The target was a GIY-YIG nuclease family protein from Kallipyga, possibly a single domain of it.

Target sequence: MLNEKKTYTTYILKCSDGTYYTGYARSLEDRIRLHQEGRGAKYTRSRRPVRLAASWPFSSRSTAMKLEAAIKKCSHKEKEVLVQKKPSPKQMEEDFLKNNKSCS

Starting nanobody (VHH) sequence: QVQLAETGGGLVQPGGARTLSCAASESLDSFLLIGWYRQAPGKPRELVAEILGKRFFFYGDSLKGRFTISRDNAANTVNLQMNNLAPEDTALYYCNAQRYTDDGRYNYWGQGTQVTVSS

The predicted pose of the binder on its target:
Amino acid sequence: MLNEKKTYTTYILKCSDGTYYTGYARSLEDRIRLHQEGRGAKYTRSRRPVRLAASWPFSSRSTAMKLEAAIKKCSHKEKEVLVQKKPSPKQMEEDFLKNNKSCS
Amino acid sequence: QVQLAETGGGLVQPGGARTLSCAASESLDSFLLIGWYRQAPGKPRELVAEILGKRFFFYGDSLKGRFTISRDNAANTVNLQMNNLAPEDTALYYCNAQRYTDDGRYNYWGQGTQVTVSS
Repeated sequence: MLNEKKTYTTYILKCSDGTYYTGYARSLEDRIRLHQEGRGAKYTRSRRPVRLAASWPFSSRSTAMKLEAAIKKCSHKEKEVLVQKKPSPKQMEEDFLKNNKSCS
Repeated sequence: QVQLAETGGGLVQPGGARTLSCAASESLDSFLLIGWYRQAPGKPRELVAEILGKRFFFYGDSLKGRFTISRDNAANTVNLQMNNLAPEDTALYYCNAQRYTDDGRYNYWGQGTQVTVSS
């Protein structure tokens, strides 16, 4: 019958100017396509092409939104480390979010 | 030259606790990453715990809850509290610090301190 798997993915894109854009989506593939078409966000429109640099799938929309907000407060260097290390979704939820309310 | 000096290793009985300390020759604020790795004989070096910036904490799988990393700015040390130690925790524990600059990423290691959990 109905076999649904709800996934909310927090992601980081690397833009053409070397900066990072953070978002979340239910369909990561569809969302990236919108960014490449210039229909994703004002920030990425002028900084195309973009590349997926990291992503973290969750079953909870709240978790994905909280992680997006926390990553958005990180410095460029902090985002670079996240992209290089690619901590697991479990590590991001349990270590990153629970031990840190903001990047400051 | 950045120097990292580990202390606190030694022999401990199963179920015991131990605190490792890493003293840095420069301010901890000069490093983007600082933390602890370990290497048991015949195994690859693995992450135990590390701090990104001043407040982002990452732990190796299954170590959270037993191991806690913290920094002590007054002492300029990064500390690892290890609880409920078991023989599989026997390893050489290394302090690691990473600095990011315009001309590269620099990776610094201490000499390591041995923790041995015996029956």

All structures and outcomes below came from computed predictions of the interface, not from measurements of binding.

## Mutant 1: L52I+R55Y+F58W

The triple replacement L52I+R55Y+F58W, in the binder's CDR2, reduced predicted binding. In the starting design, L52 lay against target E78, V81 and L82, R55 formed a salt bridge with target E78, and F58 touched target P87 and F96. The mutant could not be placed reliably on the target, and no single replacement could be blamed. The starting design remained the current lead.

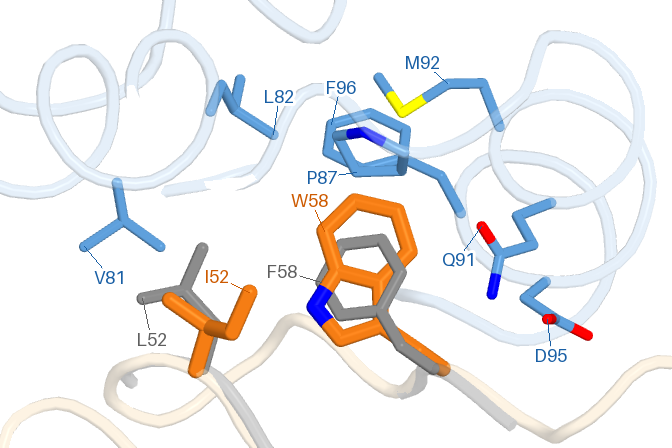
F58W and L52I near target V81, L82, P87 and F96, with old side chains in gray, new ones in orange and target residues in blue. Only one of the repeated predictions is pictured each time, with dashes for its possible hydrogen bonds; the text goes by what most predictions agree on, which may be fewer bonds.

## Mutant 2: L33E+F58L+Q98W

Changing one residue in each CDR, L33E+F58L+Q98W, was predicted to be deleterious. Binder L33 had rested on target V81 and K85, while Q98 only grazed that lysine. Putting a charge beside the valine and removing the ring at position 58 may both have weakened nonpolar packing, but no dependable pose emerged to show it.

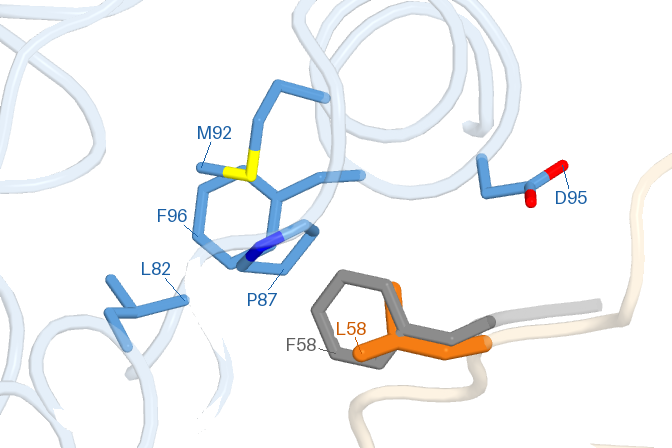
The F58L replacement beside target L82, P87, M92, D95 and F96.

## Mutant 3: F58L

On its own, F58L also reduced predicted binding, leaving the binder's placement uncertain. Leucine is hydrophobic but lacks the broad, flat face that phenylalanine had presented to target P87 and F96. This suggested that the site needed size or aromatic character as well as hydrophobicity.

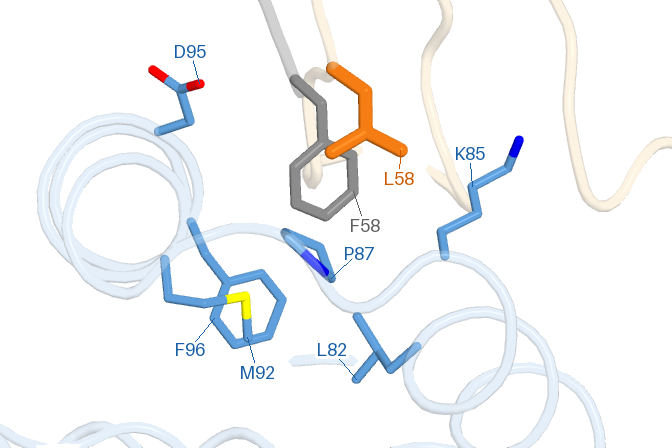
F58L with target L82, K85, P87 and F96 nearby.

## Mutant 4: F56S

Predicted binding was reduced by F56S in CDR2. The phenylalanine had nestled against target C74, F96 and N100. A small, polar serine could cover little of that surface, so lost packing was a likely cause, although the mutant gave no trustworthy pose.

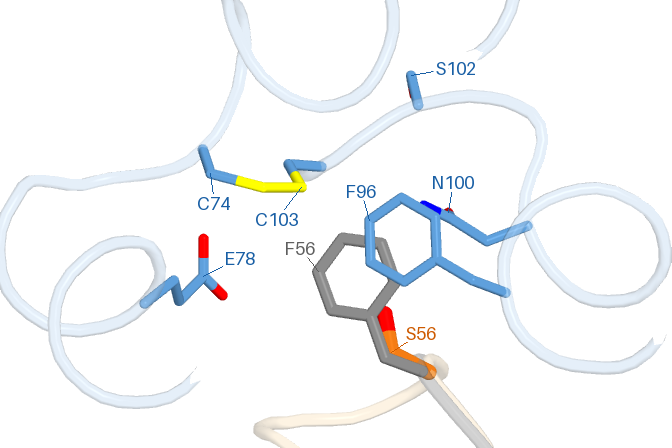
F56S, overlaid on the current lead's pose, near target C74, F96 and N100.

## Mutant 5: L52W

The CDR2 replacement L52W was predicted to be deleterious. Leucine had fitted against a helical face made of target E78, V81 and L82. The much larger, rigid tryptophan may not have suited that space, but its contacts could not be established.

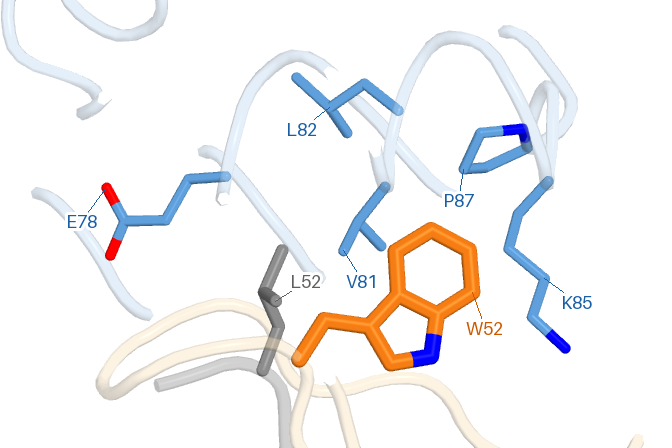
L52W beside target E78, V81, L82, K85 and P87.

## Mutant 6: L52R

At the same position, L52R reduced predicted binding. Arginine could in principle have paired with target E78, yet no convincing complex was obtained. The leucine's other partners, target V81 and L82, were nonpolar and probably made poor neighbors for a charged group.

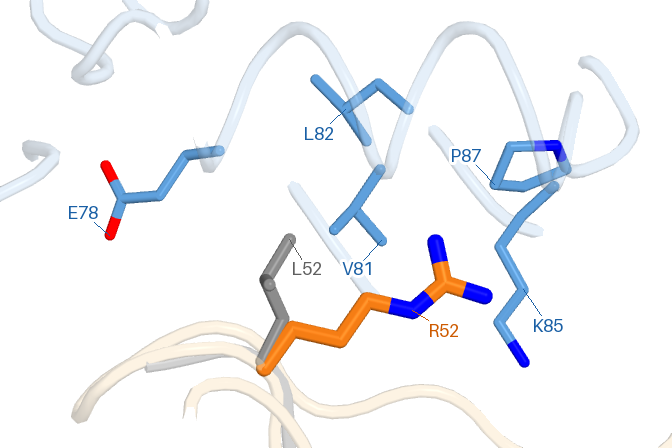
L52R, superimposed on the current lead's pose, with target E78, V81 and L82.

## Mutant 7: R55K

The CDR2 replacement R55K was predicted to be neutral. Arginine's salt bridge with target E78 gave way to a hydrogen bond from lysine to the backbone of target K73. Either the new bond compensated or the salt bridge had contributed little. The replacement was not carried forward.

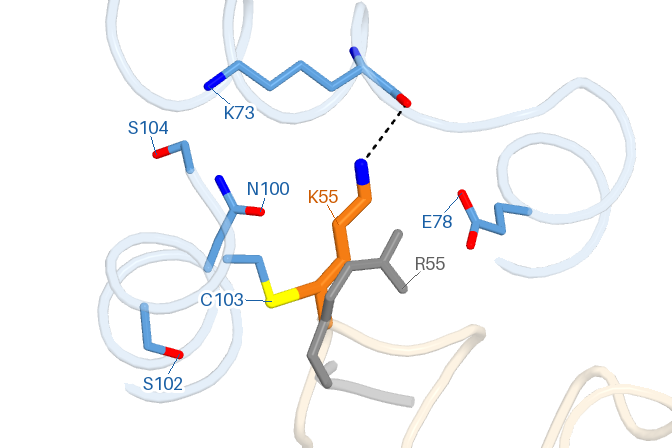
R55K among target K73, E78, N100 and C103.

## Mutant 8: L52K

With L52K in CDR2, predicted binding was reduced, and the model did not settle on a pose. Like arginine, lysine brought a long, charged side chain to a site beside target V81 and L82. Together with the tryptophan result, this pointed to a preference for a nonpolar residue of moderate size.

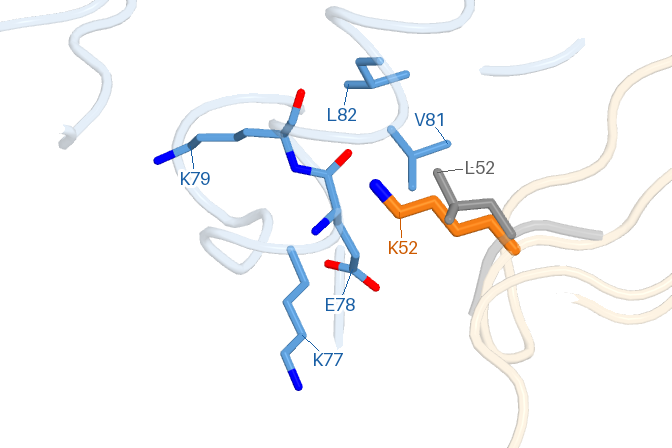
L52K, overlaid on the current lead's pose, beside target K77, E78, V81 and L82.

## Mutant 9: L32I

In CDR1, L32I improved predicted binding. Isoleucine touched target K77 and V81, as leucine had, while binder Y100 lost its backbone hydrogen bond to target K77. The contacts did not explain the gain, though branching nearer the backbone may have suited the helix surface. This mutant became the current lead.

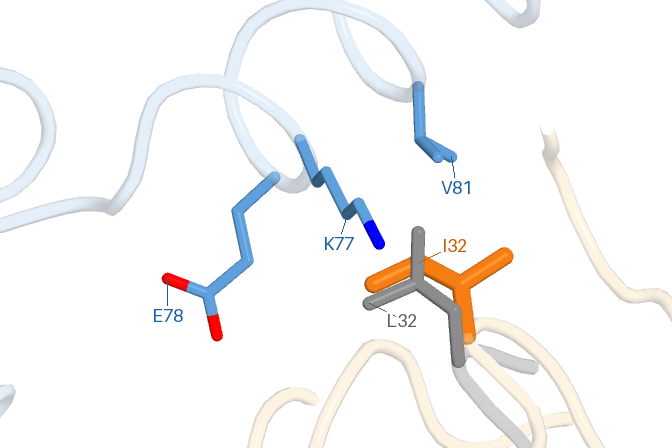
L32I against target K77, E78 and V81.

## Mutant 10: L33K

The neighboring replacement L33K greatly reduced predicted binding. Leucine had contacted target V81 and K85, whereas the mutant had no reliable placement. A lysine's hydrocarbon stem can serve as a packing surface, and replacing its leucine partner with a second lysine plausibly both spoiled that packing and brought like charges together.

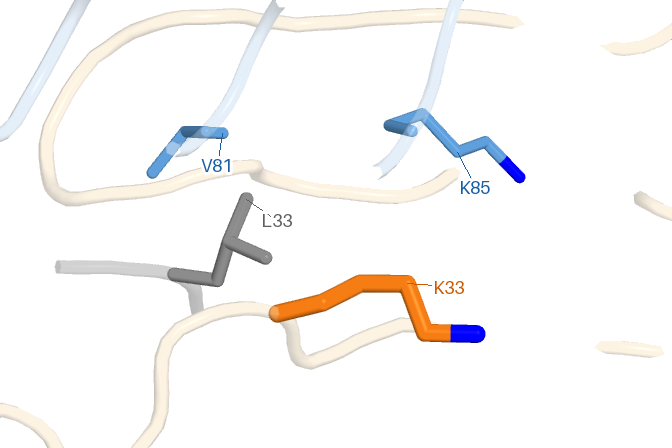
L33K beside target V81 and K85.

## Mutant 11: F57L

F57L, in CDR2, was predicted to be deleterious. Both phenylalanine and leucine lay against N99 in a target loop. The smaller side chain may have covered it less well, but the unchanged partner offered no clear explanation.

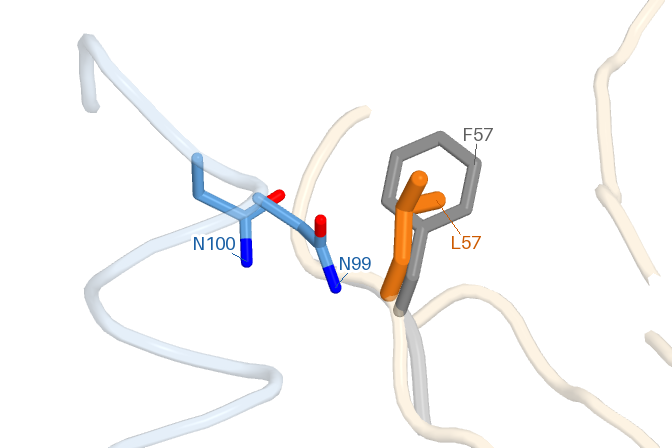
F57L near target N99 and N100.

## Mutant 12: R55P

Predicted binding was reduced when R55P was introduced into CDR2. In the current lead, R55 leaned on target C103 instead of pairing with target E78; the proline mutant's pose was unresolved. Since lysine had been tolerated earlier, proline may have cost reach or positive charge, or constrained the loop's backbone unfavorably.

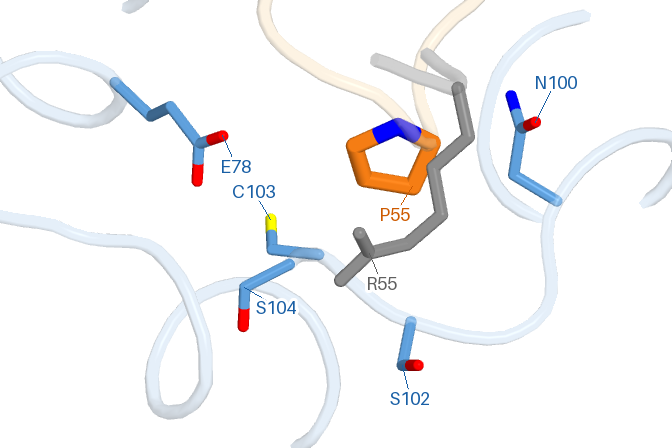
R55P with target E78, N100, S102 and C103.

## Mutant 13: Y59N

The CDR2 replacement Y59N reduced predicted binding. The residue kept its backbone hydrogen bonds to target Q91 and D95, and asparagine added a hydrogen bond and packing with the aspartate. These contacts did not account for the loss, a reminder that an extra modelled bond need not make a better interface.

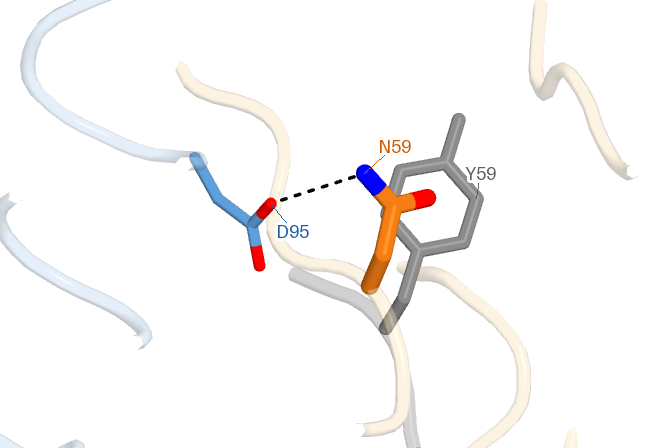
Y59N beside target D95.

## Mutant 14: L52I+F57Y+Y100F

The combination L52I+F57Y+Y100F, spanning CDR2 and CDR3, was predicted to be strongly deleterious. Binder L52 and Y100 had both touched target V81, and F57 had touched target N99. Each change was chemically modest, shifting a branch or adding or removing a hydroxyl, yet no credible pose remained. L52I had also appeared in mutant 1, but was not tested alone.

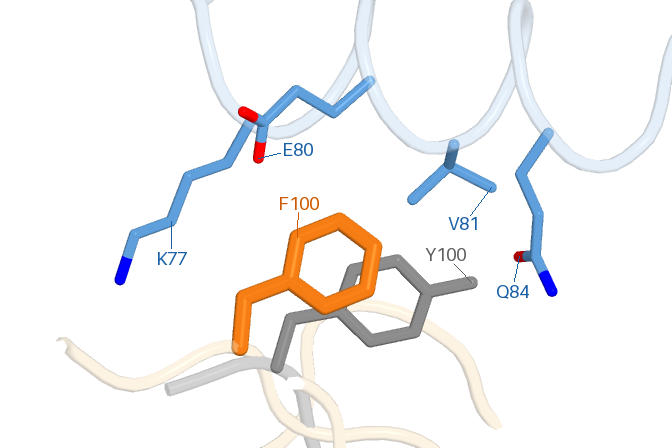
The Y100F replacement near target K77, E80, V81 and Q84.

## Mutant 15: F57L+F58W+Q98K

The combination F57L+F58W+Q98K, also spanning CDR2 and CDR3, improved predicted binding. In the current lead, F58 had contacted target P87, M92 and F96; tryptophan spread across target L82, K85, P87, Q91, D95 and F96. Binder L57 stayed against target N99 and gained a backbone-to-backbone hydrogen bond with target F96. Binder K98, however, sat near the like charge of target K85, which glutamine had only brushed.

Elsewhere, binder I32 reached target E78, Y100 recovered its backbone bond to target K77, and R105 hydrogen-bonded to target Q84. The broad tryptophan ring offered an attractive explanation, but its effect was not isolated. Context seemed to matter, since F57L alone and F58W in mutant 1 had accompanied reduced predicted binding. All three replacements joined L32I in the current lead.

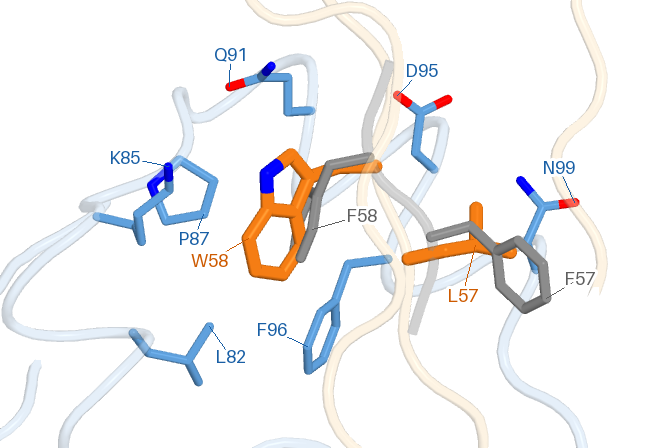
F58W and F57L with target L82, K85, P87, Q91, D95, F96 and N99.

## Mutant 16: F56L

F56L in CDR2 was predicted to be deleterious. Leucine still touched target N100 and made a backbone hydrogen bond to it, but no longer reached target C74 or F96. Taken with the serine mutant, this suggested that the ring's value lay in spanning those nonpolar residues.

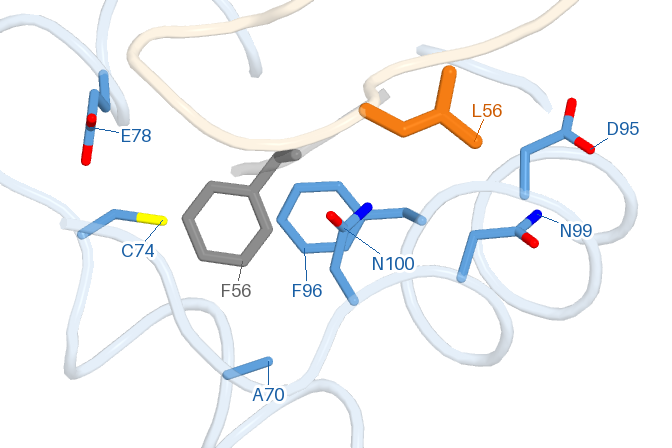
F56L among target C74, E78, F96 and N100.

## Mutant 17: I34L

Predicted binding was essentially unchanged by I34L in CDR1. Neither side chain made a persistent contact with the target, consistent with a position outside the binding surface. The current lead kept its isoleucine.

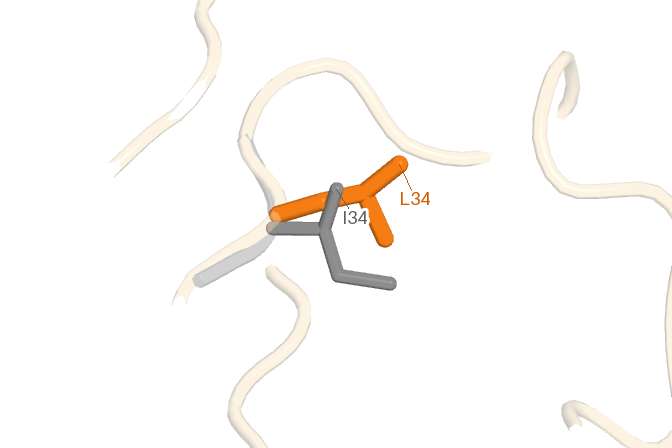
I34L, with no target residue close enough to be drawn.

## Mutant 18: D103I

The CDR3 replacement D103I was predicted to be beneficial. Aspartate had made no lasting target contact, whereas isoleucine settled against target K77, presumably along the lysine's hydrocarbon stem. Binder K98 also ceased to lie close to target K85, and Y100 lost its packing with target E80 and V81. The gain may therefore have reflected both new packing and relief of charge repulsion. The replacement was retained.

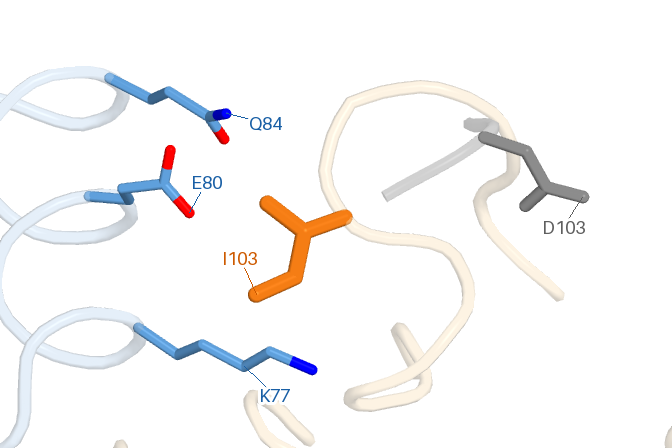
D103I, with the old binder overlaid on the new pose, near target K77, E80 and Q84.

## The resulting design

The best design overall was mutant 18, carrying L32I+F57L+F58W+Q98K+D103I. Its predicted binding was greatly improved over the start, although confidence in the modelled interface was only moderate.

Final sequence: QVQLAETGGGLVQPGGARTLSCAASESLDSFILIGWYRQAPGKPRELVAEILGKRFLWYGDSLKGRFTISRDNAANTVNLQMNNLAPEDTALYYCNAKRYTDIGRYNYWGQGTQVTVSS

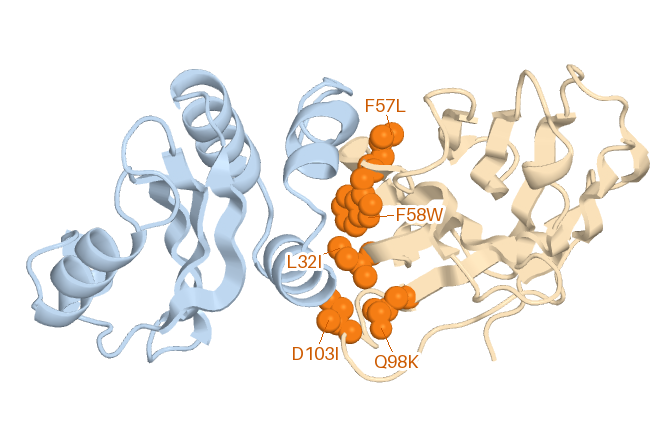
The whole final complex, with the target in pale blue, the binder in pale orange and side chains that differ from the start as orange spheres.

The predictions favored aliphatic side chains of moderate size against the target's helical surface from K77 to K85: isoleucine at binder positions 32 and 103, and leucine at 33 and 52. Target K85 also received a salt bridge from binder E50 and a hydrogen bond from framework Y37, though neither position was varied.

Around target F96, the predictions favored aromatic rings, with phenylalanine at binder position 56 and a large ring at 58, where tryptophan was adopted together with L57 and K98. Binder positions 57, 59 and 100 supplied backbone hydrogen bonds, yet side chains could still matter, as the preference for tyrosine over asparagine at 59 showed. Position 55 accepted arginine or lysine, and position 34 isoleucine or leucine.

The changes to avoid, as predicted, were lysine at binder position 33, a positive charge or tryptophan at 52, proline at 55, and smaller, nonaromatic side chains at 56 or 58.